# Designing a minibinder for RimM, change by change

The target is ribosome maturation factor RimM from Pseudomonadota.

Target sequence: MTERKQGAARPLNRPLVQPQGEPQKACKLPAALLYADPLPEDLVEVGYIGAAYGIRGWIKVLPHADDASALLHARRWWLLAPPQAGLVAADASRAQPVCVKIAQSREHSGTVVAQASGVADRNLAEALKGRRVWIRRADFPAPEEDEFYWVDLIGCTVSNEQGELLGEVSGLIDNGAHQILQVACVLPDGKAGERLIPFVDAFLRSVDTAGKRIVVDWGLDY

Starting binder sequence: QSMLEIIIEKFLNNNISPLVFFRVLKPFGYSFEKVYKLIPEKDRERYEKGREISEEKLGFFLRDQ

Co-folded model of the target and the binder:
Amino acid sequence: MTERKQGAARPLNRPLVQPQGEPQKACKLPAALLYADPLPEDLVEVGYIGAAYGIRGWIKVLPHADDASALLHARRWWLLAPPQAGLVAADASRAQPVCVKIAQSREHSGTVVAQASGVADRNLAEALKGRRVWIRRADFPAPEEDEFYWVDLIGCTVSNEQGELLGEVSGLIDNGAHQILQVACVLPDGKAGERLIPFVDAFLRSVDTAGKRIVVDWGLDY
Amino acid sequence: QSMLEIIIEKFLNNNISPLVFFRVLKPFGYSFEKVYKLIPEKDRERYEKGREISEEKLGFFLRDQ
């Protein structure tokens, strides 16, 4: 990976540091919502918290994609502070993960609205705004036959019927109806490369997401 | 950016060979002529040659029309 060269540094305006006298914050997250344990290793980010919905502390979630099924199925969400782009020092108290049980959820105008246990008023729901919603992969609904979640395909090794290793799935290209596997590989000259393999029955021979292995009808010369 | 545009960009940047380009597009039913219109004039000879190579090695090509 090439380290990004910083251009000529442009000084940012320093924040004006006030010596003291800050008023108390209007809303703190209850300790019961804070999650102090190590995060589950299989968390998948599926959306982010928008504005509070109504006056009873329901929260609105904007899904990252058209697929809201995990949000509607899962009964436990992790709400994590958004990643910082290196611009602002993190507020450590606001960086602590939140974990909530979902009492109910439903679709609403292209979003998901949910009632989280322990989030019973609008002020508390507003305090969660901007957090990213993460759900355990284990809590996703079971896929239908011959359907696969994108997160399950990432990291699968890809080989052909001859047993030759083609690489590892690093991503997908998707037009809504069809998908192409992006398969990271090492070319014969030792340089990093990428194979594009359509995710279609014509080329697929087996997909074992539990074993992280995909077998295709595809040659090394492609 | 659409799937087709992504694949064309990889072809134009020589990230994939003409043979790979046609094999990847085949299952999706794009026409030779519609893709041709999206190929810059300077790259059209290579695109046309790729059709010949694809037919010769794989026995198929993108549909005319």

All structures and effects on binding described here are computed predictions, not measurements.

## Trial 1: M3H and I7M

Is pairing M3H with I7M in the binder's first helix harmful or helpful?

Result: Harmful, the prediction suggests. Binder M3 lies against target I173, D174, N175, H178 and I180, and binder I7 also meets I180. The variant has no reliable placement on the target. Disturbed hydrophobic packing is a possible cause, but neither change is tested alone. The starting sequence remains the working design.

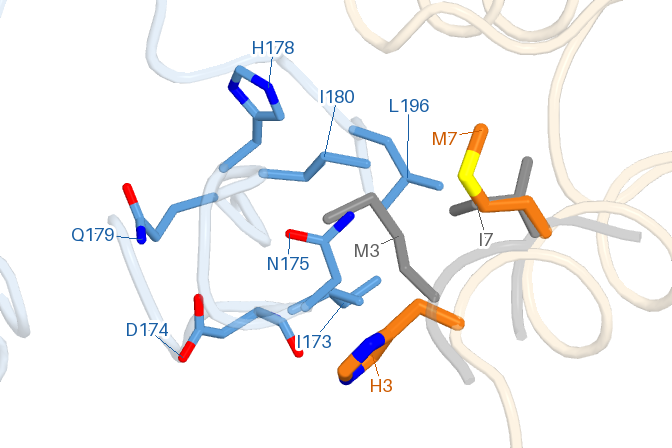
M3H and I7M overlaid on the earlier pose near target I173, H178 and I180, with old side chains gray, new ones orange and target residues blue. These views use one predicted model apiece and draw its polar contacts as dashes; a bond that most other predictions lack is treated as absent in the text.

## Trial 2: L19M and F28P

Do L19M and F28P, both in helix 2, impair binding?

Result: Yes, predicted binding is impaired. Binder L19 touches target Y222, while binder F28 nestles against target H178, I180, P198 and V200. No trustworthy pose emerges for the variant. Proline removes the aromatic ring and can distort a helix, though L19M may share the blame.

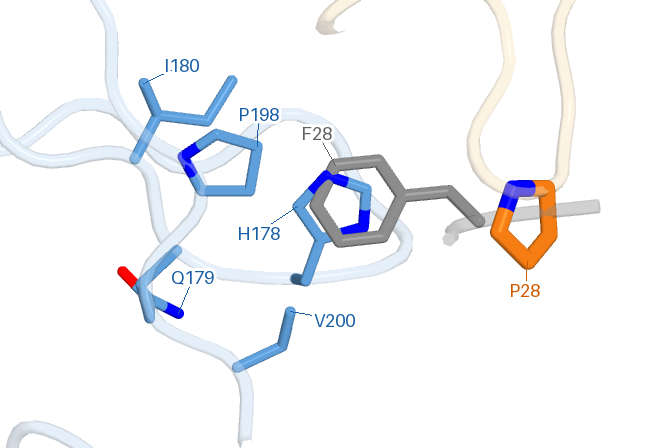
F28P beside target H178, I180, P198 and V200.

## Trial 3: I6V

True or false: the I6V variant and the working design bind about equally?

Result: True, as modelled. In helix 1, binder I6 rests on target I173, which the shorter valine only grazes. Binder M3 also loses contact with target D174. Neither contact seems critical, and I6 is retained.

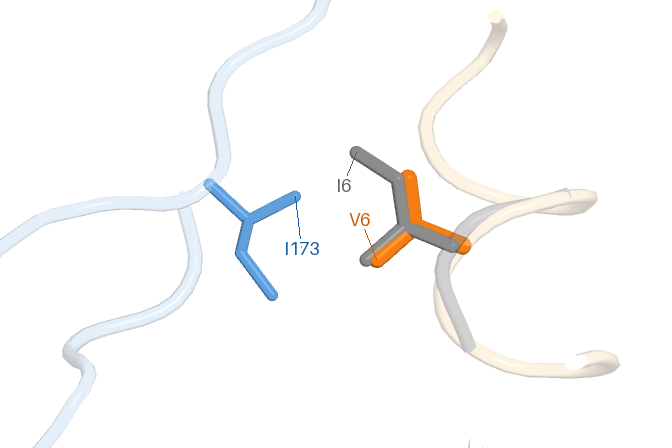
I6V next to target I173.

## Trial 4: G50A

Should G50A be avoided?

Result: Not necessarily; it is predicted to be neutral. Neither residue at this helix 4 position makes lasting contact with the target, although binder M3 again parts from target D174. Alanine generally suits helices better than glycine, but no benefit shows, and G50 stays.

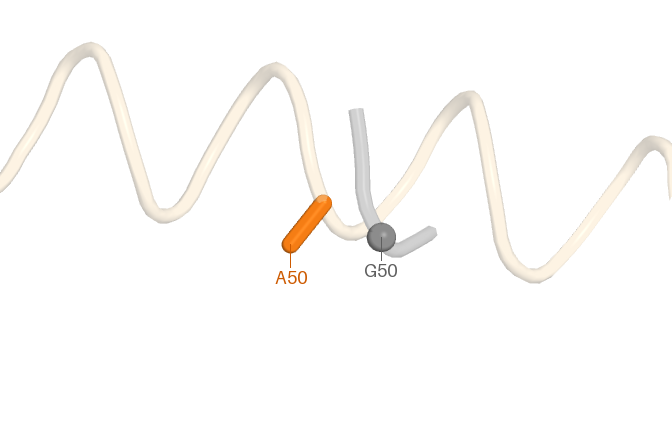
G50A, with no target residue near enough to draw.

## Trial 5: F28W

Would F28W count as an affinity-maturing change?

Result: No, it erodes predicted affinity. Tryptophan keeps the position aromatic, yet the variant cannot be placed with confidence. Its larger ring may not fit where phenylalanine meets target H178, I180, P198 and V200, so aromatic character alone seems insufficient.

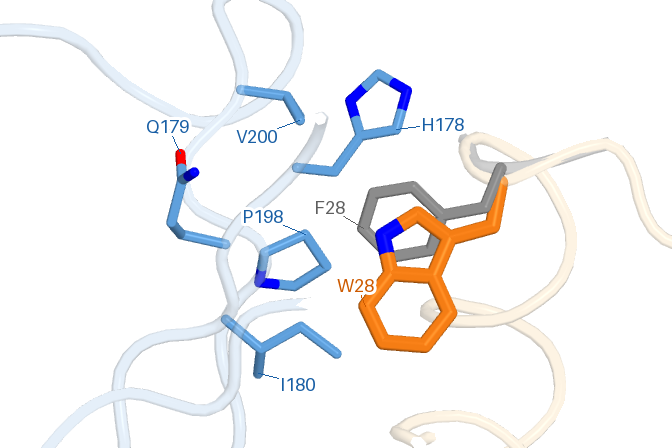
F28W overlaid on the earlier pose among target H178, I180, P198 and V200.

## Trial 6: R23W

Does R23W sacrifice binding strength?

Result: Yes, computed strength falls. From helix 2, binder R23 lies against target F203, W218 and Y222, and hydrogen-bonds to Y222 and the target's D217 backbone. Tryptophan probably cannot reproduce this mix of flexible reach and polar bonding, though the variant's pose is too uncertain to tell.

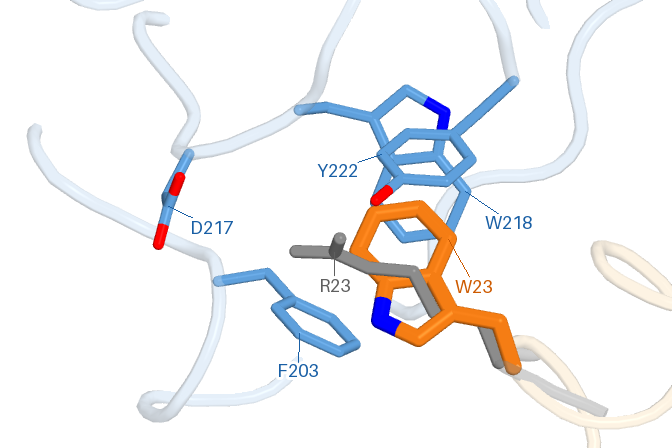
R23W overlaid on the earlier pose near target F203, D217, W218 and Y222.

## Trial 7: V20N

Is V20N, in helix 2, harmful or helpful?

Result: Helpful, by a large predicted margin. Binder V20 touches only target Y222. Asparagine keeps that contact, reaches target R195 and L196, and hydrogen-bonds to the L196 backbone. Its amide plausibly satisfies an exposed backbone group on this strand, which valine's side chain cannot do.

Nearby, binder N15 forms a backbone-to-backbone hydrogen bond with target E194, and binder I7 and K10 gain packing against target L196 and E194, respectively. These gains apparently outweigh the losses, which include the hydrogen bond from binder R23 to target Y222. V20N joins the working design.

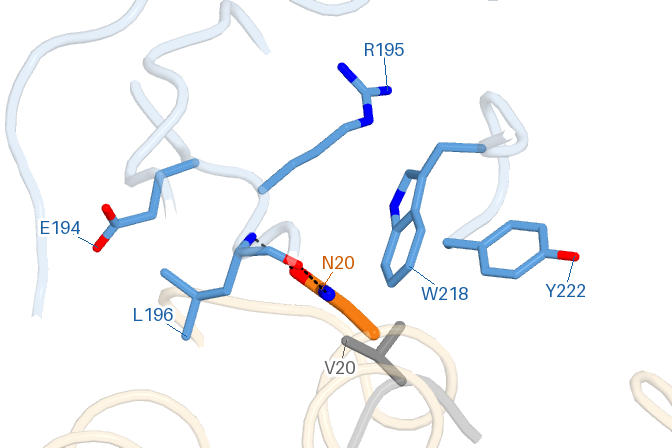
V20N beside target E194, R195, L196 and Y222.

## Trial 8: N20H

Does N20H impair binding?

Result: No, modelled binding is left intact. Histidine preserves the hydrogen bond to the target's L196 backbone while trading packing on L196 for target W218. The bond between binder N15 and target E194 disappears, but binder V24 and P27 gain contacts with target W218 and V200, respectively, perhaps compensating. N20 stays.

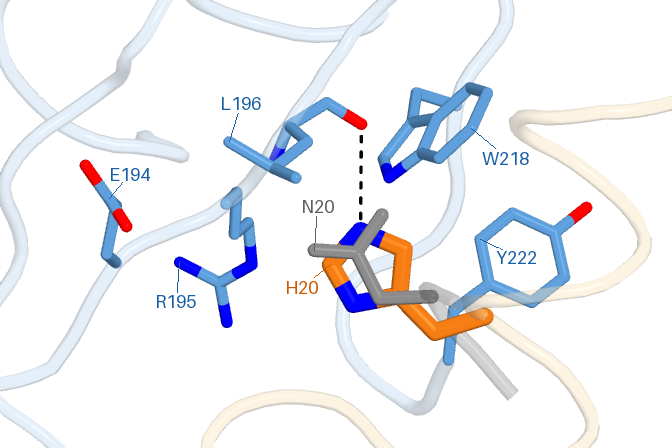
N20H near target R195, L196, W218 and Y222.

## Trial 9: K10R

True or false: the K10R variant and the working design bind about equally?

Result: False; the variant is predicted to bind worse. In helix 1, binder K10 forms a salt bridge with target E194 and presses against both E194 and L196. Arginine keeps the bridge but loses the packing, suggesting that lysine's shape matters beyond its charge.

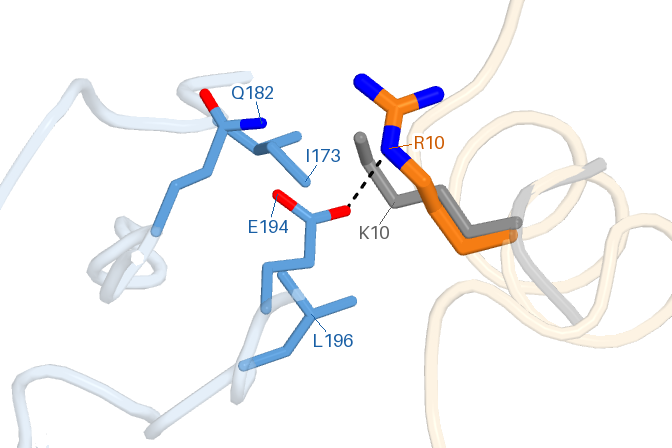
K10R beside target E194 and L196.

## Trial 10: N20E

Should N20E be avoided?

Result: Not necessarily; its computed effect is neutral. Glutamate also hydrogen-bonds to the target's L196 backbone and adds a bond to target W218, while binder R23 gains a salt bridge with target D217. Losses may offset this: position 20 no longer packs against L196, and binder N15 and I16 give up contacts with target E194. N20 is kept.

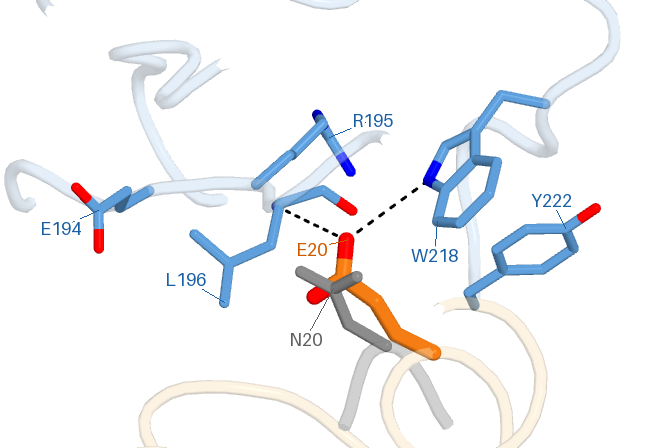
N20E near target R195, L196, W218 and Y222.

## Trial 11: P27A and K34Q

Would P27A with K34Q count as affinity-maturing?

Result: Yes, predicted affinity rises greatly. In helix 2, binder A27 touches target F203 just as proline does, while position 34 in helix 3 has no stable target contact before or after. Binder V24 shifts from target I180 to W218.

These contacts hardly explain so large a gain. Removing proline may steady the helix, but neither change can be credited alone. Both enter the working design.

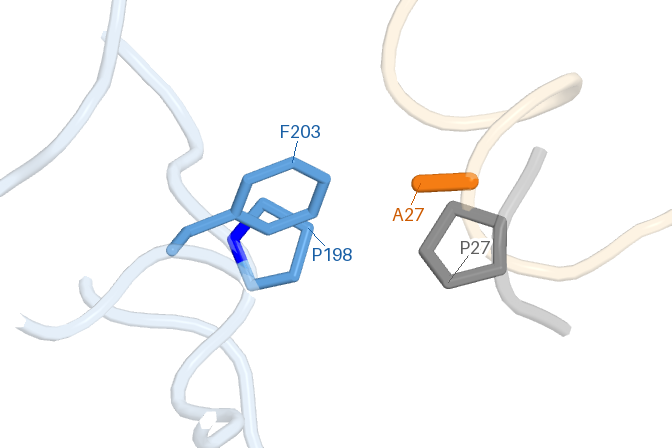
P27A beside target P198 and F203.

## Trial 12: M3W

Does M3W sacrifice binding strength?

Result: No, strength is expected to be preserved. Tryptophan keeps methionine's contacts with target I173, N175, H178 and I180 and adds D174 and Q179, while binder V24 loses target W218. The site seems to accept bulk without rewarding it, and M3 remains.

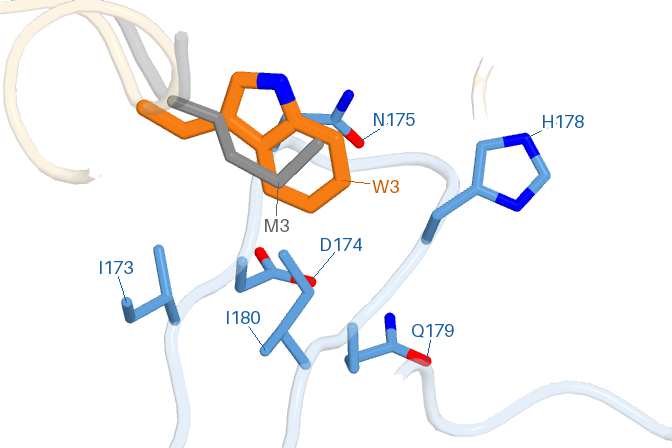
M3W among target I173, D174, N175, H178, Q179 and I180.

## Trial 13: K10Y

Is K10Y harmful or helpful?

Result: Harmful, according to the prediction. Tyrosine touches target I173, Q182 and L196 and hydrogen-bonds to Q182, but gives up both the salt bridge and the packing with target E194. Arginine also loses that packing, so a close fit against E194 may be what distinguishes lysine.

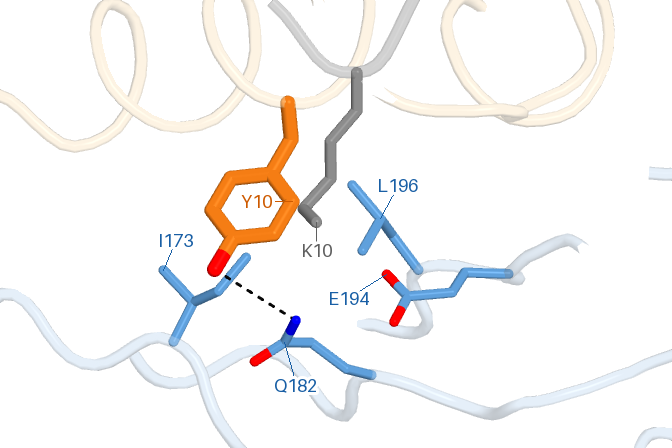
K10Y near target I173, Q182, E194 and L196.

## Trial 14: I16V

Does I16V, in the loop between helices 1 and 2, impair binding?

Result: No, predicted binding holds. Both side chains rest against target E194 and L196, and binder K10 picks up target I173. The smaller branched residue appears sufficient but offers no clear advantage, so I16 stays.

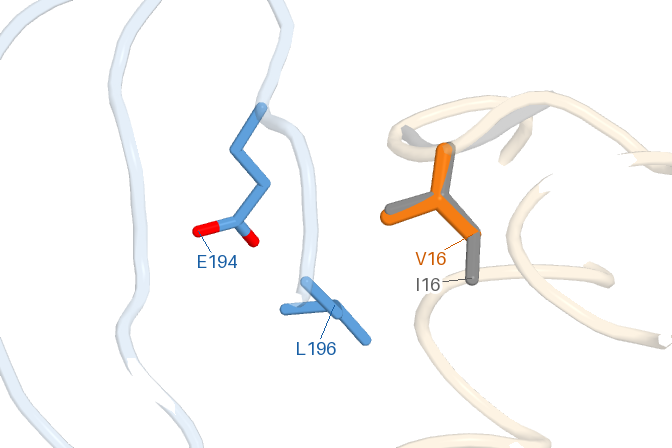
I16V beside target E194 and L196.

## Trial 15: L19N

True or false: the L19N variant and the working design bind about equally?

Result: False; the variant is predicted to bind better. Asparagine retains leucine's contact with target Y222 and adds a hydrogen bond to the backbone of D221 in the same target loop. As at binder position 20, a small amide seems to help by engaging the backbone. L19N joins the working design.

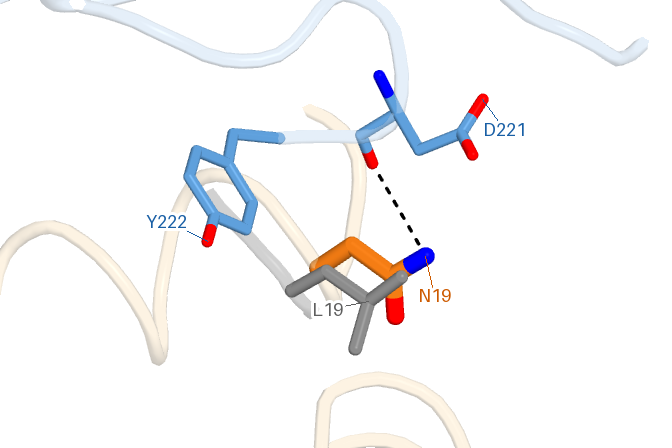
L19N next to target D221 and Y222.

## Trial 16: N20V and V24M

Should the combination of N20V and V24M be avoided?

Result: Yes, modelled binding drops sharply. Binder V20 touches target W218 and Y222 but lacks the hydrogen bond to the L196 backbone. One helical turn along, binder M24 keeps target L196 and exchanges W218 for I180 and P198. Binder I7 also loses target I180 and L196. Trial 7 makes the reversal at position 20 a likely contributor, but the effect of V24M is not isolated.

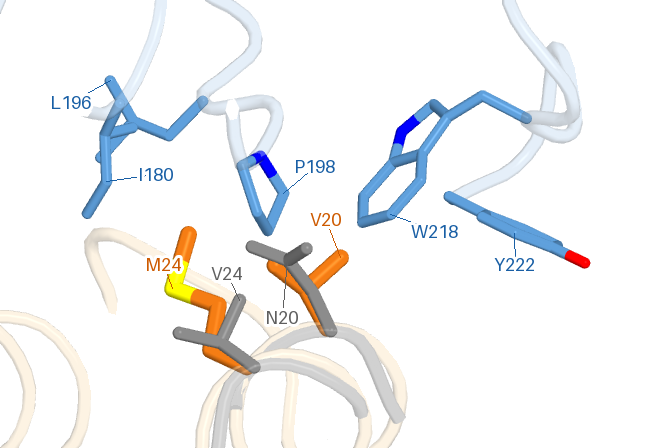
N20V and V24M near target I180, L196, P198, W218 and Y222, with the old binder overlaid on the new pose.

## Trial 17: N20Y

Would N20Y count as an affinity-maturing change?

Result: No, computed affinity erodes severely. No dependable pose replaces asparagine's arrangement against target R195, L196 and Y222. Since histidine and glutamate are tolerated earlier, tyrosine may be too bulky to fit while bonding to the backbone.

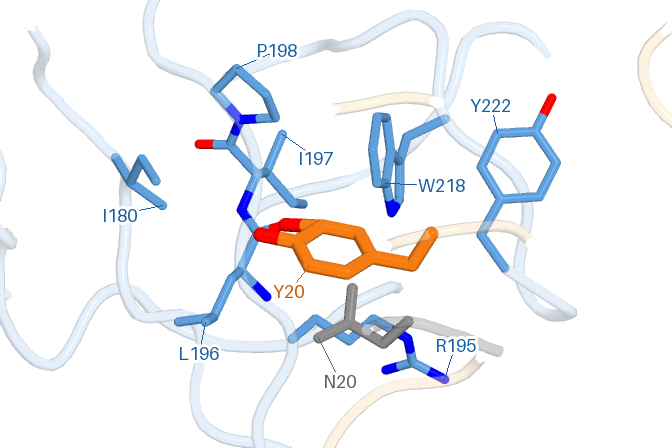
N20Y among target R195, L196, P198, W218 and Y222.

## Trial 18: K10V and I16R

Do K10V and I16R together sacrifice binding strength?

Result: Yes, predicted strength falls steeply. Binder K10 and I16 both lie against target E194 and L196, and the variant has no convincing placement. Valine cannot form lysine's salt bridge, and arginine puts a long, charged side chain where a hydrophobic one sits. Either or both could be responsible, and neither is kept.

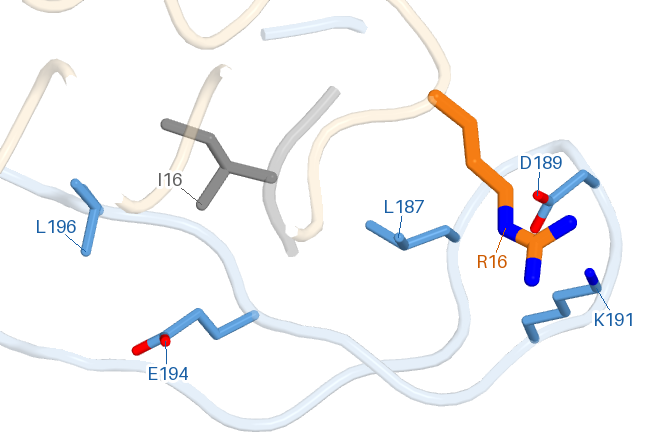
I16R overlaid on the earlier pose near target L187, E194 and L196.

## What RimM wants from a binder

The best design overall carries L19N, V20N, P27A and K34Q. It has a confidently modelled interface and is predicted to bind far better than the start.

Final binder sequence: QSMLEIIIEKFLNNNISPNNFFRVLKAFGYSFEQVYKLIPEKDRERYEKGREISEEKLGFFLRDQ

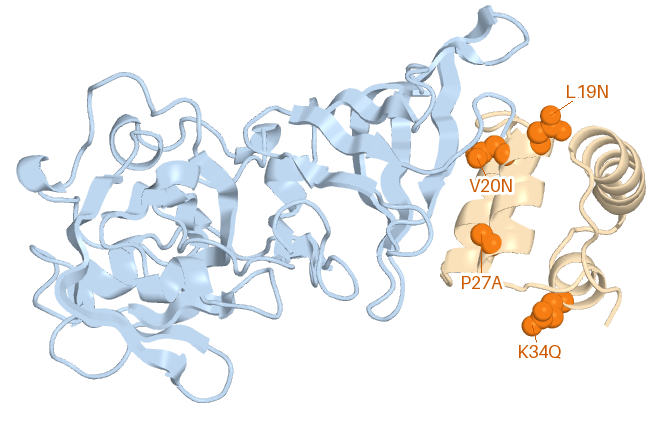
The final complex, with the target pale blue, the binder pale orange and side chains that differ from the start as orange spheres.

The predictions favor polar side chains that reach the target's backbone. Binder position 20 does best with a hydrogen bond to target L196, from asparagine or, about equally, histidine or glutamate. Asparagine at binder position 19 adds a bond to target D221.

Around these, they favor keeping binder K10 against target E194, binder R23 against the target's aromatic F203, W218 and Y222, and binder F28 against target H178, I180 and P198. Hydrophobic binder residues at 3, 6, 7, 16 and 24 cover the target's I173, I180 and L196, with some latitude in size at 3, 6 and 16. Binder A27 and Q34 are supported only as a pair.

The predictions disfavor valine or tyrosine at binder position 20, arginine or tyrosine at 10, and tryptophan at 23 or 28. On this surface, a well-placed hydrogen bond appears to be worth more than added bulk.